Client: The target is Peptidase C13 from Alphaproteobacteria.

Target sequence: MSRMSWLVKGCLAAAVAGFAAGCAQTSTLTAPAVPAAQGSTSLQPATWKALLVAADDAQPVFSNAVDALRERLMAFGLSAGDISVLKADSSVRDAVADRRNIERQRERLAGPPGAGCFVFITSHGYPRGGLVVARSRAVIGPGYLDQLLDQACGERPTVVVASGCFSGVYTADRGMRRPNRVILAAARSDLPSFGCGAQERYTYYDRCFLESLRRGAPWQSIVDGIRVCVDAQERRRGDPASHPQAFIGGGVAQLTAF

Starting minibinder: MDREKLEKIIREQLEKYYPDVDIEEPVEKIADLVEKNEPDLDELHDNVVKLLSEDFDEDDISAYSSLYQILYYVRFKLR

Structure prediction before any mutation:
């Protein structure tokens, strides 16, 4: 990553253009719902596809979180082929966390009908913009992320974890708040989130996510655990409160983790 | 406002994020702005970015974001 001179007054605002939303035909489909019903109207995904993105390499916390989470998901039963990993510091060209590879990975999130769709992004956050993709000098805006998820996951049960400063923009964005989505954000849209110093292993949020994540737990329970854990980290370190945010869509209110 | 305490807070934050960079000129420049400037964080941040234009690449949006976070912390610790 090379630096460029500030001598030219310019505003770097990298909004990635959204993809055109796919049209979905729908009618009352009967096939998948019947086998899963065991005295309940809610279905849990039998399988999951995951995309884990460390979108910045300014500190090691981002890559560390993605590595730890990949190991956790494999312990939950996901195969290596079900998990895509992108890192800003990857030496493998197709595994670099850049705009092109993020867009390419939407195809790998495709799965059988009803499969869970999980996206975890950890990075610096740009004020009022979104999570940074350092290698592309761009931010992931809420509109862009909404379209990426719509194209990749459609109406499948979807969980998005957006870890970084100001990431509450994703829970606040009206277009992001779809009935089939769980959205977790490390902070209010106007607040930083902390723990990303050069000697830290994880950000506070990512540590607390990893500690609260349990296979089969309701996502509301995980959200509650994260809030308690983050508050404790912030008090212990004397850092300002970030107030992690969450949205749980009505169609996934009973969704459990993996 | 105790200048020595202010510079200590700024230095500790810059060292946390940039441990291998010579930060003493940035510390002094930022402290000057905090002592003289608006309490508005956005205005403070924009002025710091402008002041550090020789040392801060505006196209490096990670550094831009980290600077905002650092200044937020500095303001928090002063009050």

Consultant: All structures and mutation effects here are computed predictions, not measurements.

Client: What is the expected binding outcome of V49D, S62E and Q69M in the binder?

Consultant: Probably greatly diminished binding. S62 hydrogen-bonds to target D56, whereas E62 puts a like charge beside it. M69 retains Q69's packing against target C165 and F194 but loses its hydrogen bond to the S193 backbone. As the binder shifts, previously idle position 49 takes over binder D42's salt bridge with target R128, and binder I61 loses some packing. Any of these could contribute.

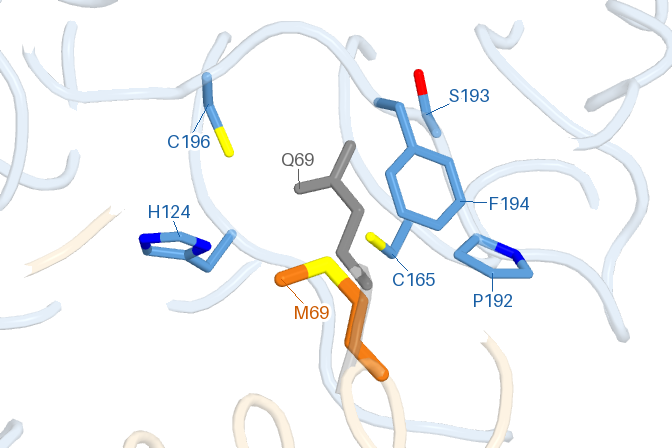
Q69M near target C165, S193 and F194, with the old side chain gray, the new one orange and target residues blue. Dashes in these pictures mark polar contacts in a single prediction; some don't hold up in repeat predictions, and the text doesn't count them.

Client: What is the expected affinity change for the S62Y mutant?

Consultant: A large decrease. Serine hydrogen-bonds to target D56, while the tyrosine mutant cannot be placed reliably. The ring is probably too bulky for this polar spot.

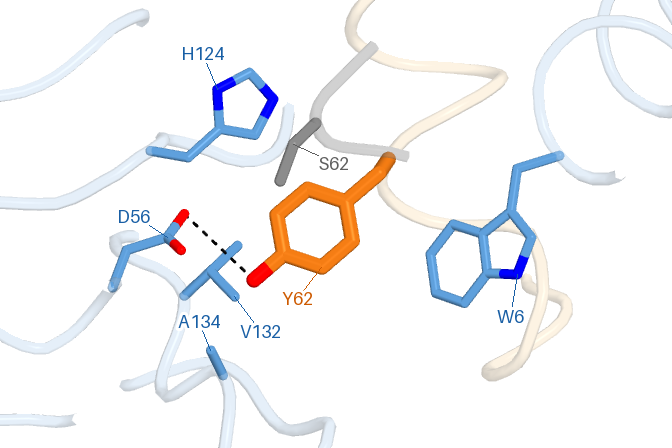
S62Y near target D56, H124 and V132.

Client: Is binding worse or better with D42E, S62T and K77Q?

Consultant: Worse, by prediction. Each keeps its polar link to the target: E42 to R128, T62 to D56, and Q77 to the G238 backbone. T62 also presses against target D56 and H124, the binder shifts, and its F76 leaves target D239. These contacts offer no clear explanation.

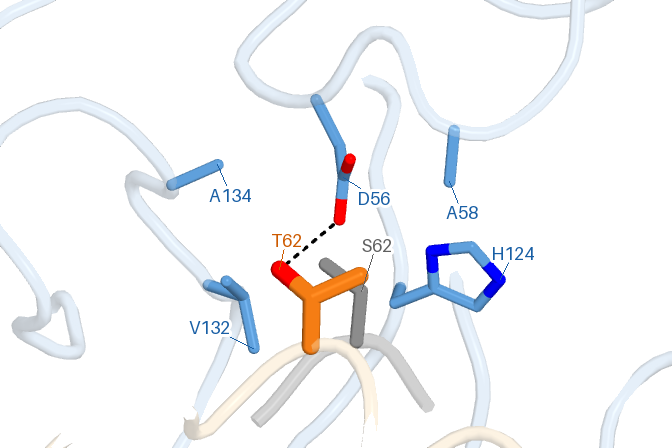
S62T near target D56, A58 and H124.

Client: What should K50R, E58D and F76M do to binding?

Consultant: They are expected to weaken it sharply, with no dependable bound arrangement. Of the original residues, only F76 consistently touches the target, at D239 and P240. Losing its ring is a plausible cause, though not isolated here.

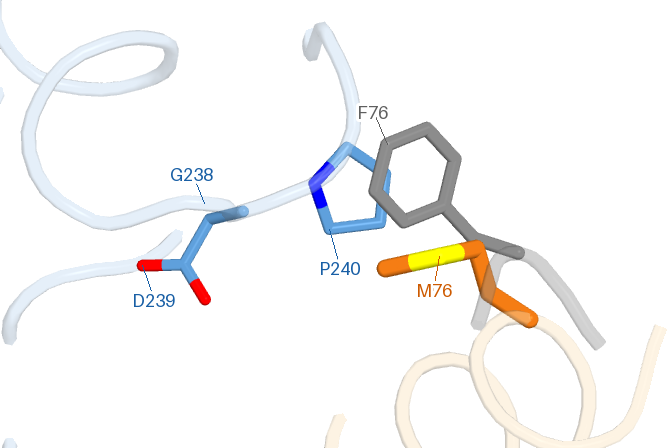
F76M near target G238, D239 and P240.

Client: What affinity change is expected for F76I alone?

Consultant: A decrease. Isoleucine still meets target P240 but no longer D239. A shorter, branched side chain apparently covers this loop less well than a flat ring.

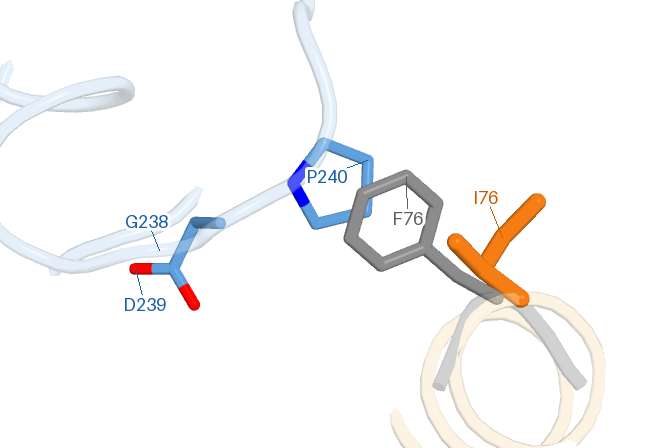
F76I beside target G238, D239 and P240.

Client: Is binding worse or better with V49L, D60T and Y68I?

Consultant: Predicted to be much worse, with the binder's placement uncertain. V49 and D60 have no regular partners, but Y68 rests against target P127 and F166. Aromatic rings pair well with proline and phenylalanine, making Y68I the likeliest suspect of the three.

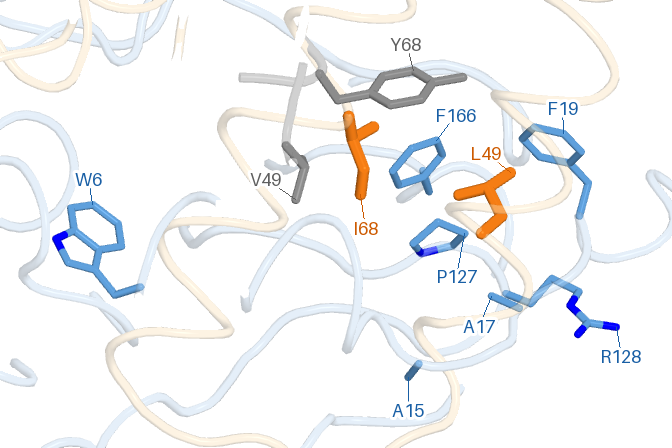
Y68I and V49L with target P127, R128 and F166.

Client: What outcome is expected from K16I, S53D and F76L?

Consultant: Probably far weaker binding. K16 lies against target G197 and shares a backbone hydrogen bond with A198, F76 covers target D239 and P240, and S53 has no lasting contact. Without a trustworthy mutant complex, the blame cannot be divided.

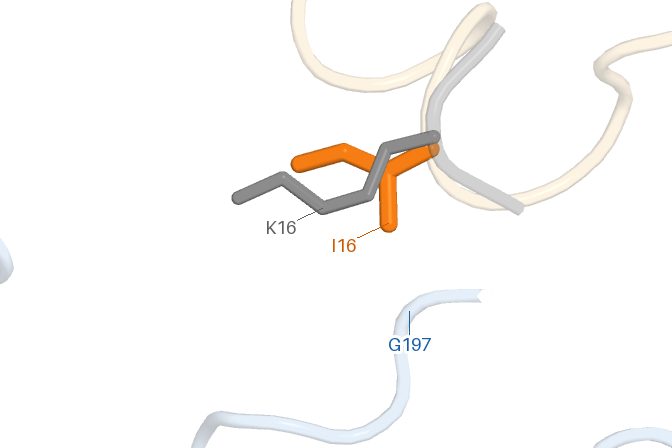
K16I beside target G197.

Client: How is affinity expected to change with V49I, S53T and D60A?

Consultant: It falls. None of the original residues steadily engages the target, and neither does I49. In a shifted arrangement, T53 meets target W6, and A60 meets target S5, W6 and L7. The added contacts leave the decline unexplained.

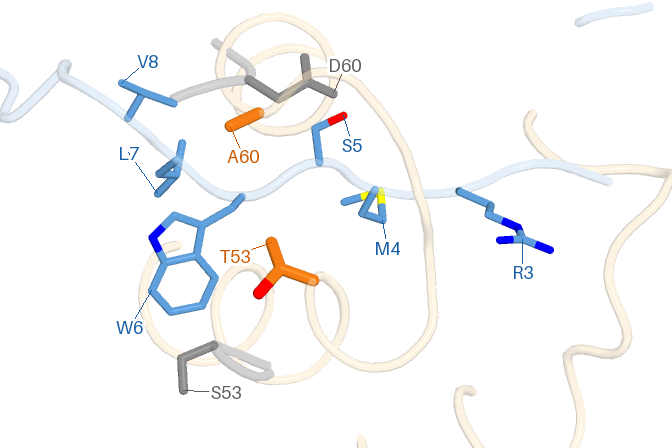
D60A and S53T near target S5, W6 and L7.

Client: Is binding worse or better with S53E?

Consultant: Worse, as modelled. Neither side chain holds a target contact, yet the binder moves. It gains packing against target W6 and R137, while its Y17 loses a backbone hydrogen bond with target Q59. The effect seems indirect.

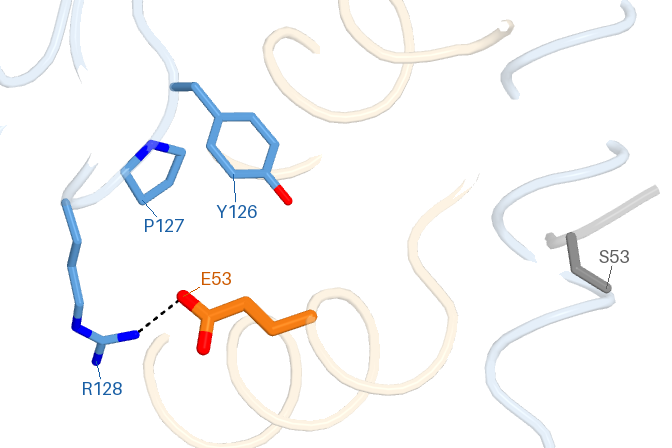
S53E with target Y126, P127 and R128, the old binder overlaid on the new pose.

Client: What is the expected outcome of Y17S, F56L and E58W?

Consultant: Probably a steep loss of binding, with no convincing fit. Binder F56 and E58 lack steady contacts, but Y17 packs against target C196 and G197 besides bonding with Q59. Serine may be too small to replace that packing, although the other mutations could matter too.

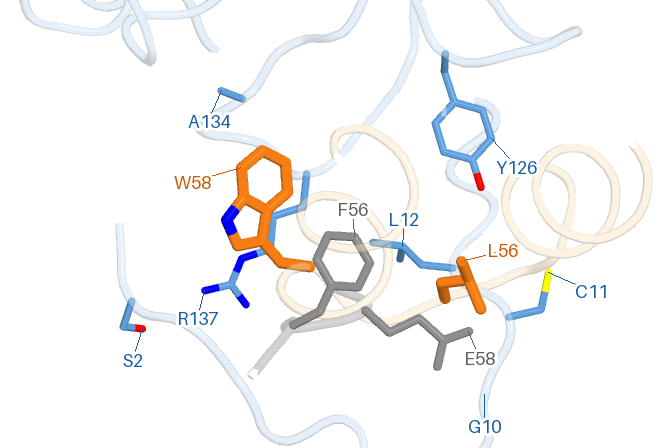
E58W and F56L with target Y126, A134 and R137, the mutant overlaid on the earlier design's pose.

Client: What affinity change is predicted for Y72L?

Consultant: A large drop. Y72 nestles against target L191, P192 and P240, whereas the mutant has no reliable placement. Leucine is hydrophobic too, so the ring's reach and flat shape are probably what bridge these loops.

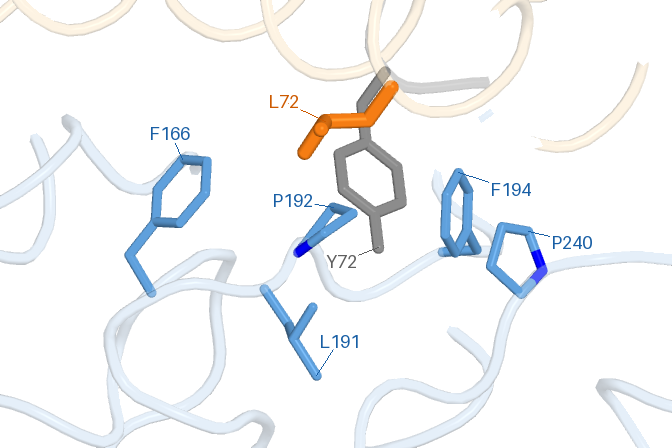
Y72L near target L191, P192 and P240.

Client: Is binding worse or better with D42L?

Consultant: Far worse, the prediction says. Leucine cannot reproduce D42's salt bridge with target R128, and no clear binding position emerges. This suggests that the negative charge helps anchor the binder.

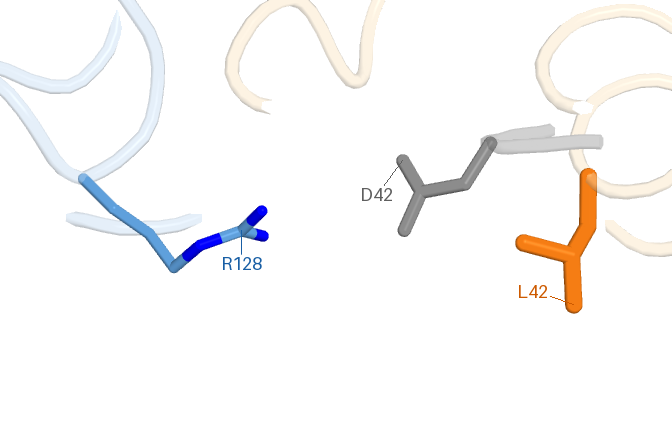
D42L beside target R128.

Client: What is the expected binding outcome of Y64Q?

Consultant: Probably improved binding, so this mutant replaces the starting sequence as the working design. Y64 only leans on target Y126, while Q64 hydrogen-bonds to it, and a slimmer polar partner may suit that tyrosine better. The binder also shifts, bringing its D59 against target R137 and taking its Y72 off target L191.

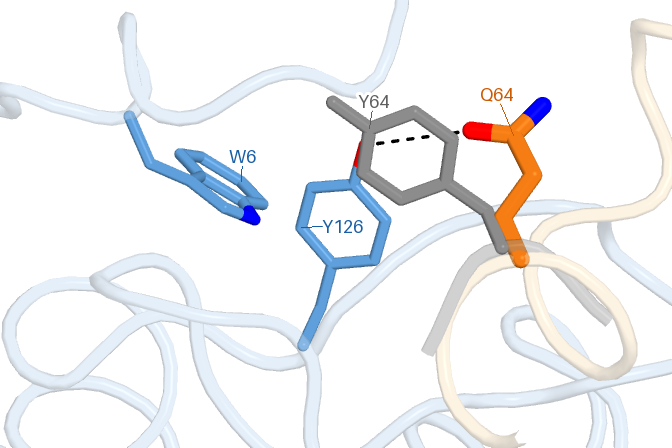
Y64Q near target Y126 and W6.

Client: What affinity change is expected from adding D60E to that working design?

Consultant: A large decrease. D60 only grazes target R137, and E60 has no stable partner. However, the binder moves, and R137 loses both a salt bridge with binder D57 and packing with binder D59. Those losses may outweigh packing gained at target H124 and L191. The working design keeps D60.

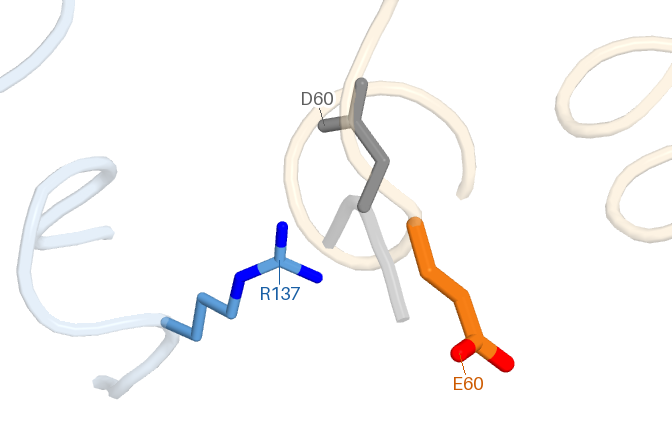
D60E beside target R137.

Client: Is binding worse or better with D59N, A63V and F76W?

Consultant: Better, by prediction, and all three join the working design. W76 extends phenylalanine's coverage of target D239 and P240 to G238. V63 reaches target W6, where alanine had no steady contact. N59 gives up D59's packing and backbone hydrogen bond with target R137, merely brushing it and A13. Elsewhere, binder Y68 gains target Y126 and binder Y72 regains target L191, while binder K77 loses its bond to target G238. Broader packing may explain the gain, but no single mutation can be credited.

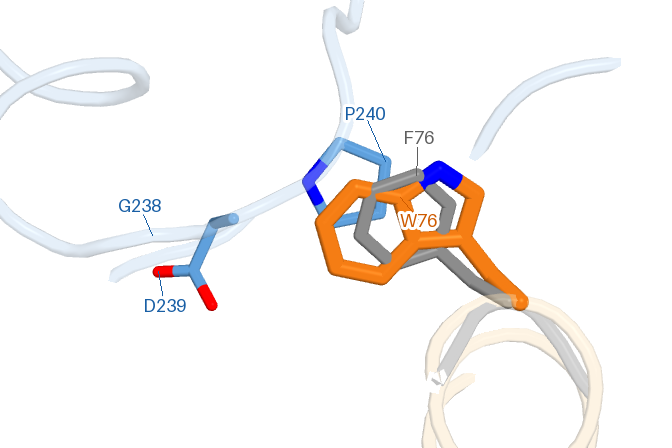
F76W near target G238, D239 and P240, the old binder overlaid on the new pose.

Client: Which design is best overall?

Consultant: The one carrying D59N, A63V, Y64Q and F76W. Its interface is confidently modelled, and its predicted binding is far better than the starting design's.

Final sequence: MDREKLEKIIREQLEKYYPDVDIEEPVEKIADLVEKNEPDLDELHDNVVKLLSEDFDENDISVQSSLYQILYYVRWKLR

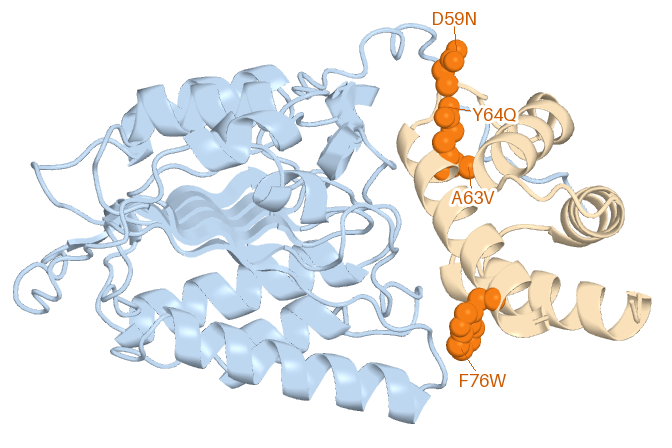
The final complex, with the target pale blue, the binder pale orange and side chains that differ from the start as orange spheres.

Client: What does this target want from a binder?

Consultant: The predictions favor an interface carried by the binder's fourth helix. Its later turns present rings to proline-containing target loops: tyrosine at 72, a large aromatic at 76 and, less certainly, tyrosine at 68. Its earlier turns combine hydrophobic I61 and V63 with polar side chains, notably a small serine at 62 for target D56 and glutamine at 64 for target Y126. Binder S65, S66 and Q69 supply further hydrogen bonds.

Outside that helix, they favor an acid at 42 facing target R128, and probably D57 facing target R137 and Y17 against target C196 and G197.

They disfavor bulk, and probably negative charge, at binder position 62, aliphatic replacements for those rings, and a hydrophobic residue at 42. Binder positions 53 and 60 also call for caution: despite little direct contact, glutamate at either shifts the binder and lowers predicted binding.